Reading a nanobody's interface with Crh through its substitutions

A methionine, with its long and oily side chain, sits on a helix at the surface of Crh, an HPr-like protein from Bacillaceae. With its neighbors, a second helix and the nearby loops, it formed the site for the nanobody studied here. All structures and changes in binding were predicted by computation, and none was confirmed by measurement.

Target sequence: MVEKTVVVGVEPGLQASAAAGFVQKANSFAAEIFLEKNNRRVNAKSIMGLLSLAVASGETVTLIGDGADDQAGIDALTAFLTEPTKV

Starting nanobody: QVQLVESGGGLVQPGGRLRLSCAASGFTFSIAMMQWYRQSPGTERELVAAIVLKINLPDYGDSVKGRFTISRDNAKTTVYLEMNSLKPEDTATYYCSASVGVRNYWGRGTQVTVSS

Modelled complex:
């Protein structure tokens, strides 16, 4: 199990195509992956769950991974969240 | 220009079914995220269903899971919402939305009324 706290740098946060890209990336890993904000934890592989958190740029979130490729998954998603999205 | 045009709404009895269509143009359809929202007067807009088109990944709100199905036709650049086992609580204006780049686009909506 891997747990990491990340400050979101991607614009406009996890909304629109950024949310879709995040979910797509998360679904490429076998490990279970969760995203948590303000003690609400959602499945990072669920587009409905992810959008329900309303994560904005600049907010702090926690990634939780559990499974064979959990470290790789958390590393990739951390990079996604911290790199500014270019148009 | 991005355009989203909903159709297929109407009046239906409880337990009935409807199929909504959202014809999309003005963007690369296959890489968008398409969504259906609904709203009744005096309530907040509710996300009903979404699909990440690139990976064909649908998802649904709990209130409609098992009754509604989101699907697409790439040749027609159209997204559908098949609504089965309709309840009076499903009465709302249904809006199609597209997430493209950093922007969200909205259709004008189509009315669905479920009543005896």
């Amino acid at each position: 199990m891997v747990e990491k706290t990340v400050v979101v740098g991607v614009e406009p946060g996890l909304q629109a195509s950024a949310a879709a890209g995040f979910v797509q990336k998360a679904n490429s890993f076998a490990a279970e992956i969760f995203l948590e904000k303000n003690n609400r934890r959602v499945n990072a592989k669920s587009i409905m769950g992810l959008l329900s958190l309303a994560v904005a740029s600049g907010e702090t979130v926690t990634l939780i991974g559990d499974g064979a490729d959990d470290q790789a998954g958390i590393d990739a998603l951390t990079a996604f969240l911290t790199e500014p999205t270019k148009v | 220009q991005v355009q989203l045009v909903e159709s297929g709404g109407g009046l239906v009895q409880p337990g009935g079914r409807l199929r909504l269509s959202c014809a999309a143009s003005g963007f690369t359809f296959s890489i968008a995220m398409m969504q259906w929202y609904r709203q009744s007067p005096g309530t907040e807009r509710e996300l009903v269903a979404a699909i990440v088109l690139k990976i064909n990944l649908p998802d649904y709100g709990d209130s409609v899971k098992g009754r509604f199905t989101i699907s697409r036709d790439n040749a027609k650049t159209t997204v559908y919402l098949e609504m089965n086992s309709l309840k009076p609580e499903d009465t709302a204006t249904y809006y199609c939305s597209a997430s493209v780049g950093v922007r969200n686009y909205w259709g004008r909506g189509t009315q669905v009324t479920v009543s005896s």

Residues are numbered sequentially along each chain, not by an antibody scheme. In the starting model, the binder's M33 (CDR1) and V52 (CDR2) lay against target A20 and I47, while framework L47 and CDR2 residue D59 met target M48. CDR3 ran past target A16 and S17. All substitutions were in the binder, and each design was built on and compared with the best so far, called the template.

The first design combined I55→M in CDR2 with V102→T in CDR3, and its predicted affinity decreased. I55 had rested against target Q24, and V102 had grazed target E11, P12 and A16. The variant could not be placed reliably on Crh, so neither the flexible methionine nor the polar threonine could be singled out.

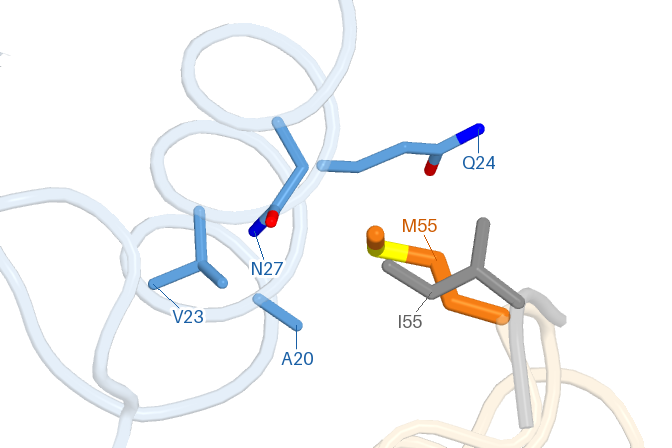
I55→M near target A20, V23, Q24 and N27, with the old side chain gray, the new one orange and target residues blue. In every panel, a dashed line is a polar contact in that particular model; some don't hold up in repeat predictions, and the text doesn't count them.

V52→I in CDR2 was evaluated next, and the prediction was strongly favorable. Valine had contacted target A20 and I47. Isoleucine kept both and also reached V23, although binder K54 drew back from target Q24. The extra carbon probably filled the nonpolar space between the helices more completely while preserving valine's branched shape. This design became the template.

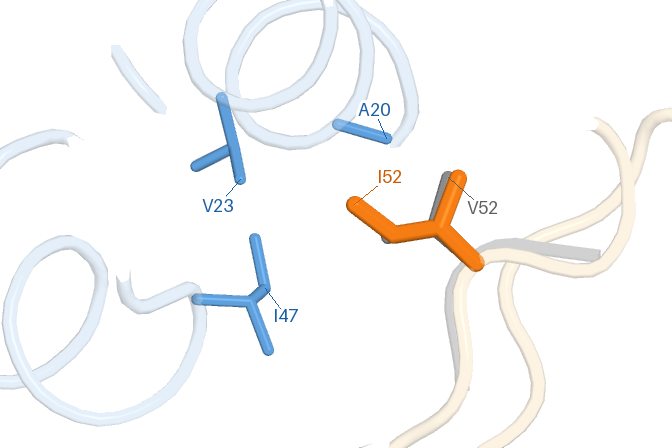
V52→I with target A20, V23 and I47.

With S99→T in CDR3, the binder was predicted to grip Crh less well. Both serine and threonine lay against target A16, so the contacts did not explain the decline. The added methyl group may have been awkward to accommodate.

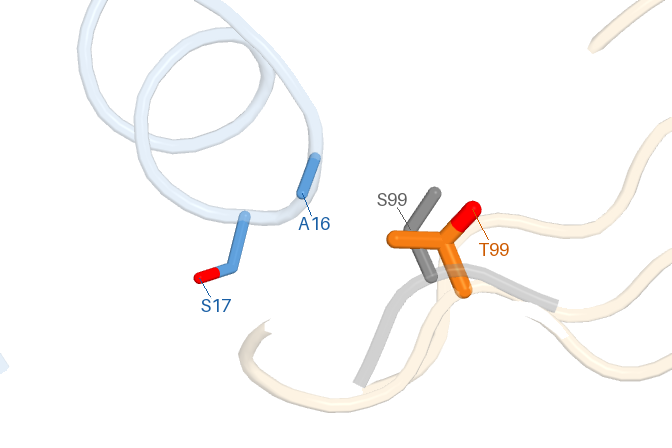
S99→T with target A16 and S17.

When S99→T was paired with L57→V in CDR2, predicted affinity fell sharply. The shorter V57 still brushed target N27 and K45 but no longer V23. T99 touched target S17 as well as A16, and binder I55 reached target N27, but binder G101 lost its backbone-to-backbone hydrogen bond with S17. Since S99→T alone had cost less, shortening L57 probably added to the loss.

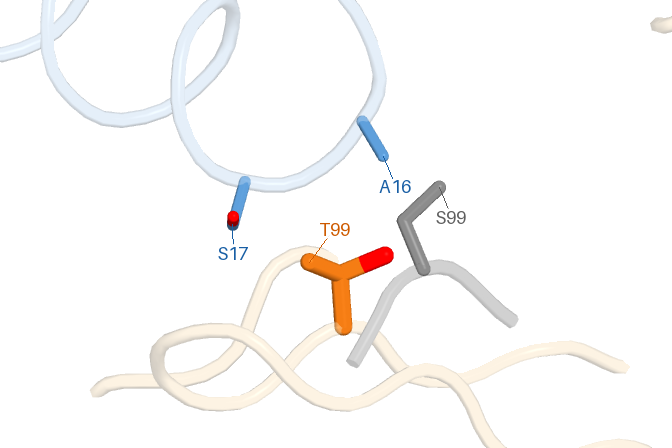
S99→T in the double variant, with target A16 and S17.

For M33→V in CDR1 together with K54→H in CDR2, the prediction was strongly unfavorable. M33 had spanned target A16, A20 and I47, whereas K54 had only skimmed Q24. No dependable complex emerged. Valine may have been too short to cover the same surface, but its effect could not be separated from the histidine's.

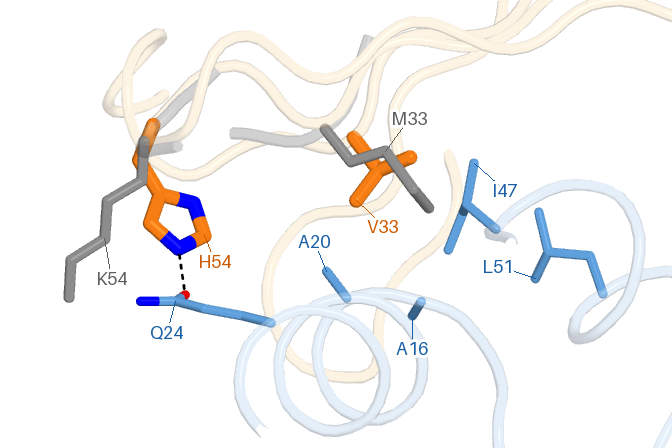
M33→V and K54→H with target A16, A20, Q24, I47 and L51.

V100→A in CDR3 loosened the modelled grip. Both side chains made only glancing contact with target S17. Binder A50 gained contact with target I47, but the backbone-to-backbone bond between G101 and S17 disappeared. Valine restricts a backbone more than alanine does, so it may have helped hold its neighbor in position.

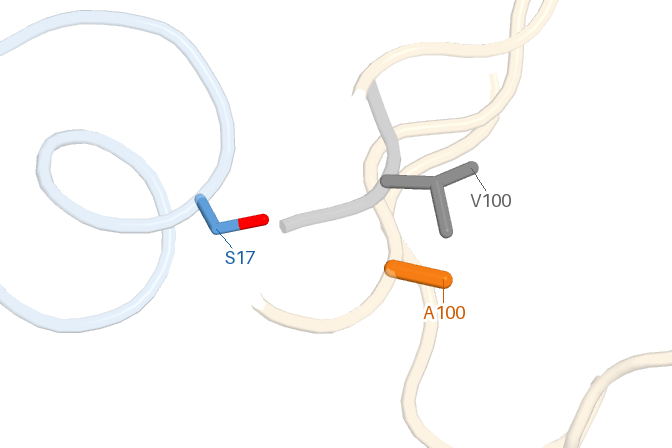
V100→A with target S17.

The V102→L variant's predicted affinity also decreased. In the template, this CDR3 valine lay against target P12. Leucine contacted target V87 instead, and the same backbone bond from G101 was lost. The longer side chain may have found its new partner at the expense of the loop's alignment.

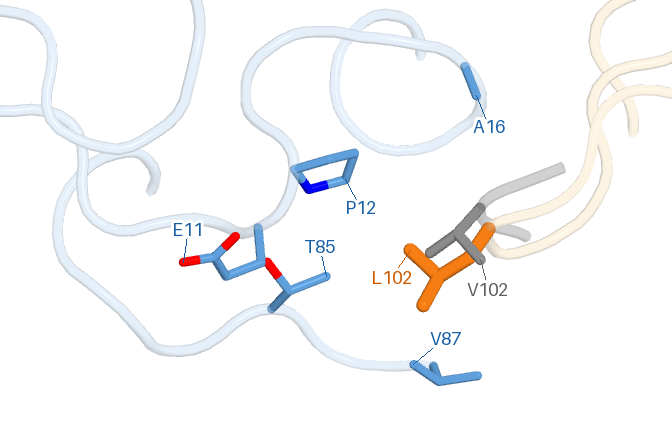
V102→L with target E11, P12, A16, T85 and V87.

L57→Q in CDR2 was predicted to be highly unfavorable. Leucine had made light contact with target V23, N27 and K45, while glutamine formed hydrogen bonds to N27 and the backbone of K45. A polar group must give up bonds to water to make such interactions, and here they may not have repaid the loss of leucine's nonpolar shape.

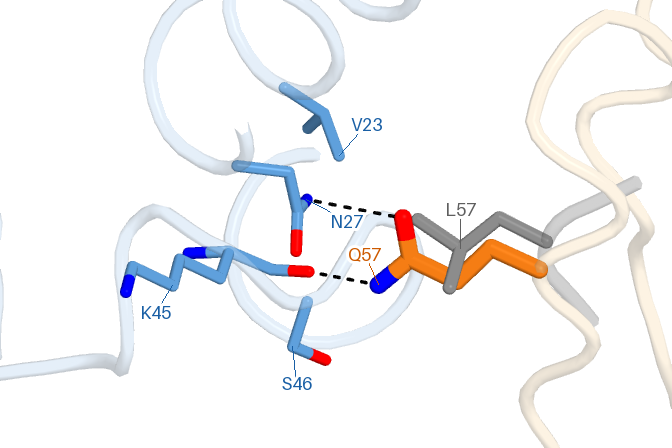
L57→Q with target V23, N27, K45 and S46.

With S99→M, the expected grip was much weaker. The small CDR3 serine had sat against target A16, and the methionine variant had no convincing binding arrangement. Taken with the threonine result, this suggested little room for a larger side chain.

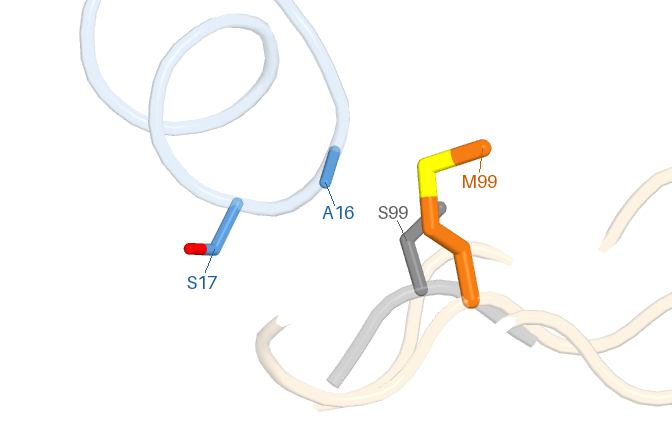
S99→M with target A16 and S17.

I55→N in CDR2 lowered predicted affinity. Asparagine kept isoleucine's contact with target Q24 and added a hydrogen bond to it, and binder I52 now touched Q24 too. The contacts alone did not account for the decline. As at position 57, a new hydrogen bond may have been worth less than the nonpolar side chain it replaced.

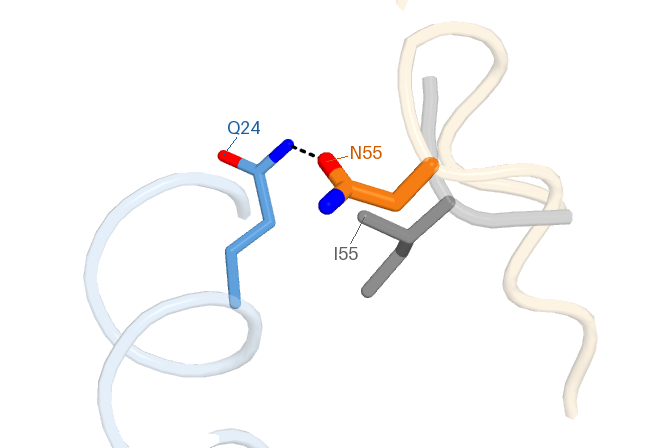
I55→N with target Q24.

The pairing of L57→W and D59→A in CDR2 drew a strongly unfavorable prediction. D59 had hydrogen-bonded to target S46 and to the backbone of I47 and M48, while also lying against the latter two. Alanine lacks the side-chain oxygens for these bonds, and tryptophan is far bulkier than leucine. Either could have been why the variant found no reliable position on Crh.

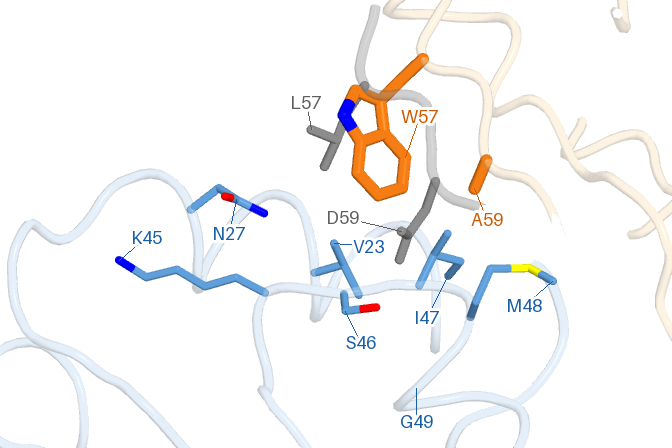
L57→W and D59→A with target V23, N27, K45, S46, I47, M48 and G49.

With I55→P, the binder was predicted to hold Crh far less tightly. Proline still met target Q24, which also gained contact with binder I52 and a hydrogen bond from the backbone of binder K54. However, binder M33 lost contact with target I47. Proline's rigid ring may have reshaped CDR2 and disturbed the central packing.

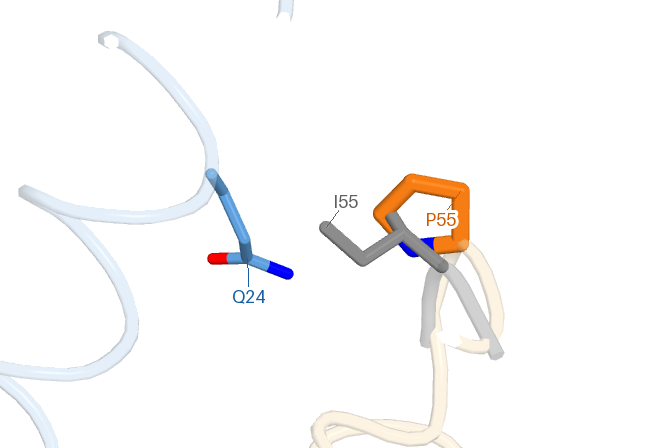
I55→P with target Q24.

A design carrying D59→I in CDR2 and G101→R in CDR3 showed a steep fall in computed affinity, and no trustworthy complex was obtained. Isoleucine could not reproduce the aspartate's hydrogen bonds around target S46. Arginine put a large side chain where glycine's backbone had bonded closely to target S17. The share of each in the loss was unresolved.

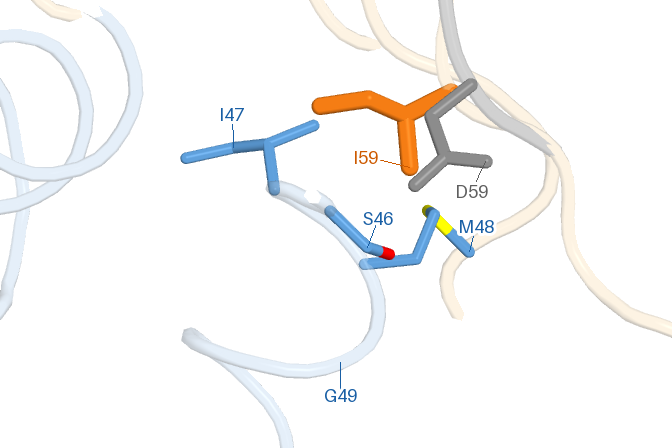
D59→I, with the variant laid onto the earlier design's pose, near target S46, I47, M48 and G49.

M33→Y in CDR1 was strongly unfavorable in the calculations. Methionine had fitted among target A16, A20 and I47, but the tyrosine variant could not be positioned with any certainty. A broad, rigid ring was probably ill suited to a space that a flexible chain could follow.

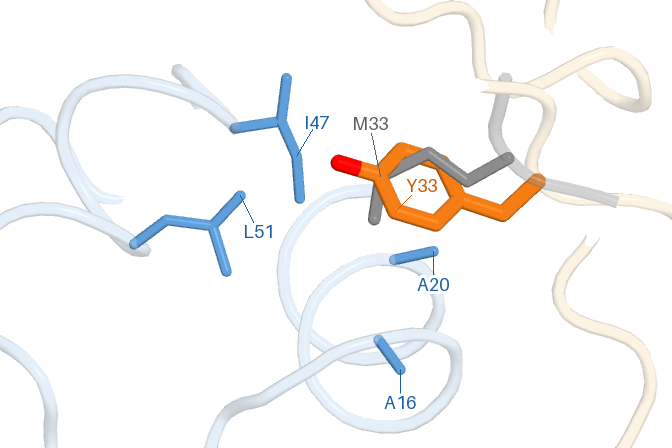
M33→Y with target A16, A20, I47 and L51.

With A32→S in CDR1, the predicted grip improved. Neither alanine nor serine touched Crh consistently, so direct contacts offered no explanation. The new hydroxyl may have influenced the loop's shape or its interaction with water. This design, carrying V52→I and A32→S, became the template.

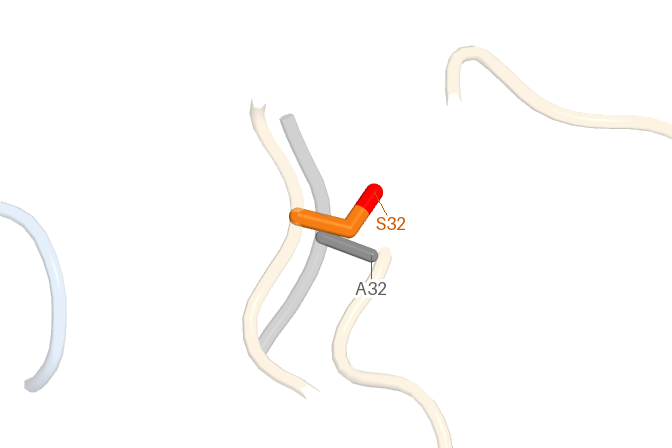
A32→S, with no target residue close enough to be drawn.

The D59→Y variant's predicted affinity dropped greatly. Aspartate had nestled against target S46, I47 and M48, and with tyrosine no credible complex formed. Here the CDR2 position was changed alone, and the result suggested that a large, neutral ring could not stand in for the compact carboxylate.

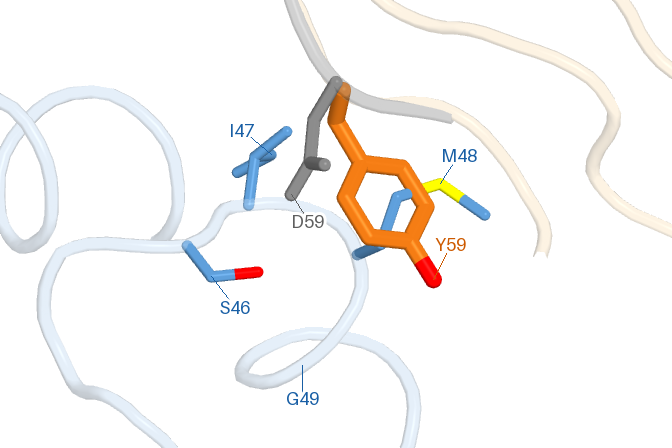
D59→Y, with the variant laid onto the earlier design's pose, near target S46, I47, M48 and G49.

L57→I in CDR2 was predicted to be unfavorable. Leucine's light contacts with target V23, N27 and K45 gave way to firmer contact with N27 alone. The two residues are isomers, so shape apparently mattered as well as nonpolar character. Branching next to the backbone, which valine shares, may have suited this position poorly.

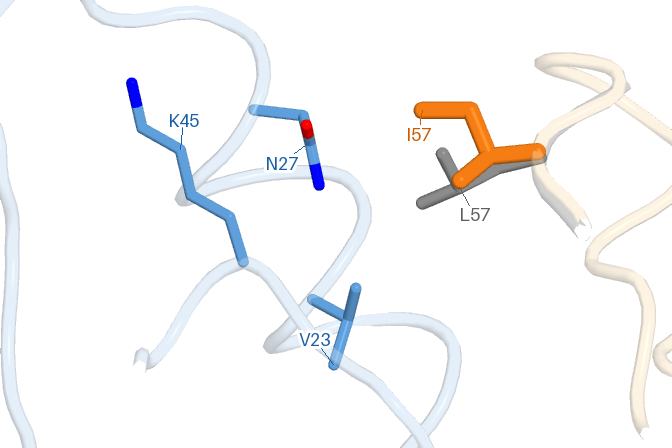
L57→I with target V23, N27 and K45.

With F29→S and S30→G together in CDR1, the binder was predicted to grip Crh better. Neither position made lasting contact with the target before or after. However, binder S32 now lay against target S17 and hydrogen-bonded to it, and binder M33 picked up contact with target A16. Smaller residues may have let the loop settle closer, though neither substitution could be credited alone. Both entered the template.

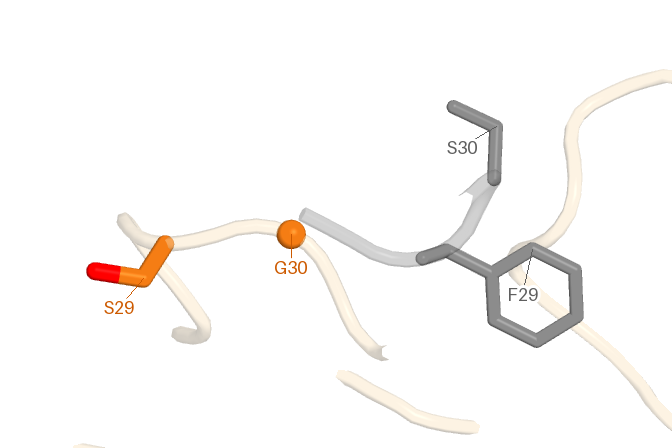
F29→S and S30→G, with the old binder laid onto the new pose and no target residue close enough to be drawn.

D59→N in CDR2 greatly reduced predicted affinity. Asparagine still lay against target I47 and M48 and bonded to the backbone of I47, but the aspartate's hydrogen bonds to S46 and the backbone of M48 were gone. The two side chains are almost the same size, so the charged carboxylate was probably what mattered. It can accept hydrogen bonds through both oxygens and suits the exposed backbone amides at the start of a helix.

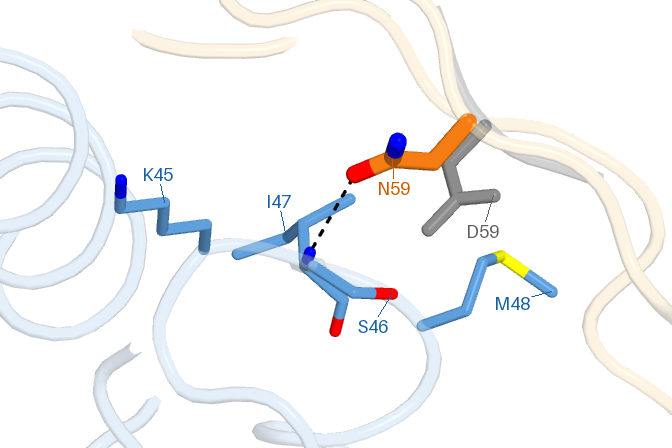
D59→N with target K45, S46, I47 and M48.

The best design overall therefore carried F29→S, S30→G, A32→S and V52→I. It was predicted to bind far better than the starting nanobody, and its interface was modelled with confidence.

Final nanobody: QVQLVESGGGLVQPGGRLRLSCAASGFTSGISMMQWYRQSPGTERELVAAIILKINLPDYGDSVKGRFTISRDNAKTTVYLEMNSLKPEDTATYYCSASVGVRNYWGRGTQVTVSS

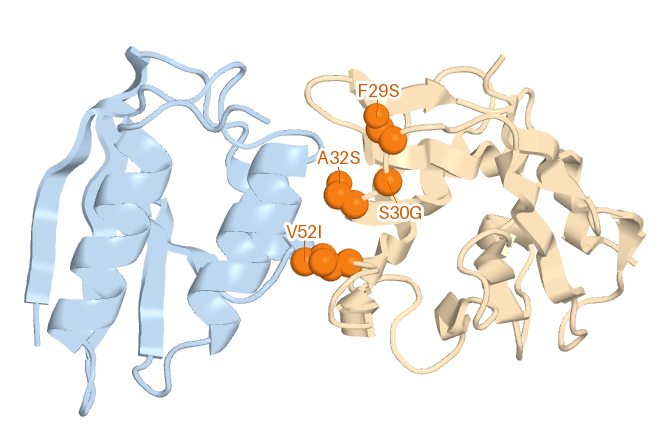
The whole final complex, with the target pale blue, the binder pale orange and side chains that differ from the start as orange spheres.

Taken together, the predictions favored a closely fitted nonpolar center with hydrogen bonds on either side. Target A20, V23 and I47 were best served by isoleucine at binder position 52, beside a flexible methionine at 33 that also covered target A16. Framework L47 met target M48 and L51. On one side, target S46 and the adjoining backbone called for aspartate at binder 59. On the other, target S17 paired with the backbone of binder G101 and with serine at 32, the latter bond appearing once positions 29 and 30 were made smaller. Around these, the models preferred isoleucine at binder 55, leucine at 57, a small serine at 99 and valines at 100 and 102.

The predictions argued against removing the carboxylate at 59, placing a ring at 33, enlarging 99, putting proline at 55, or making CDR3 changes that cost G101 its backbone bond. They also argued against trading the nonpolar side chains at 55 and 57 for polar ones, even where new hydrogen bonds formed.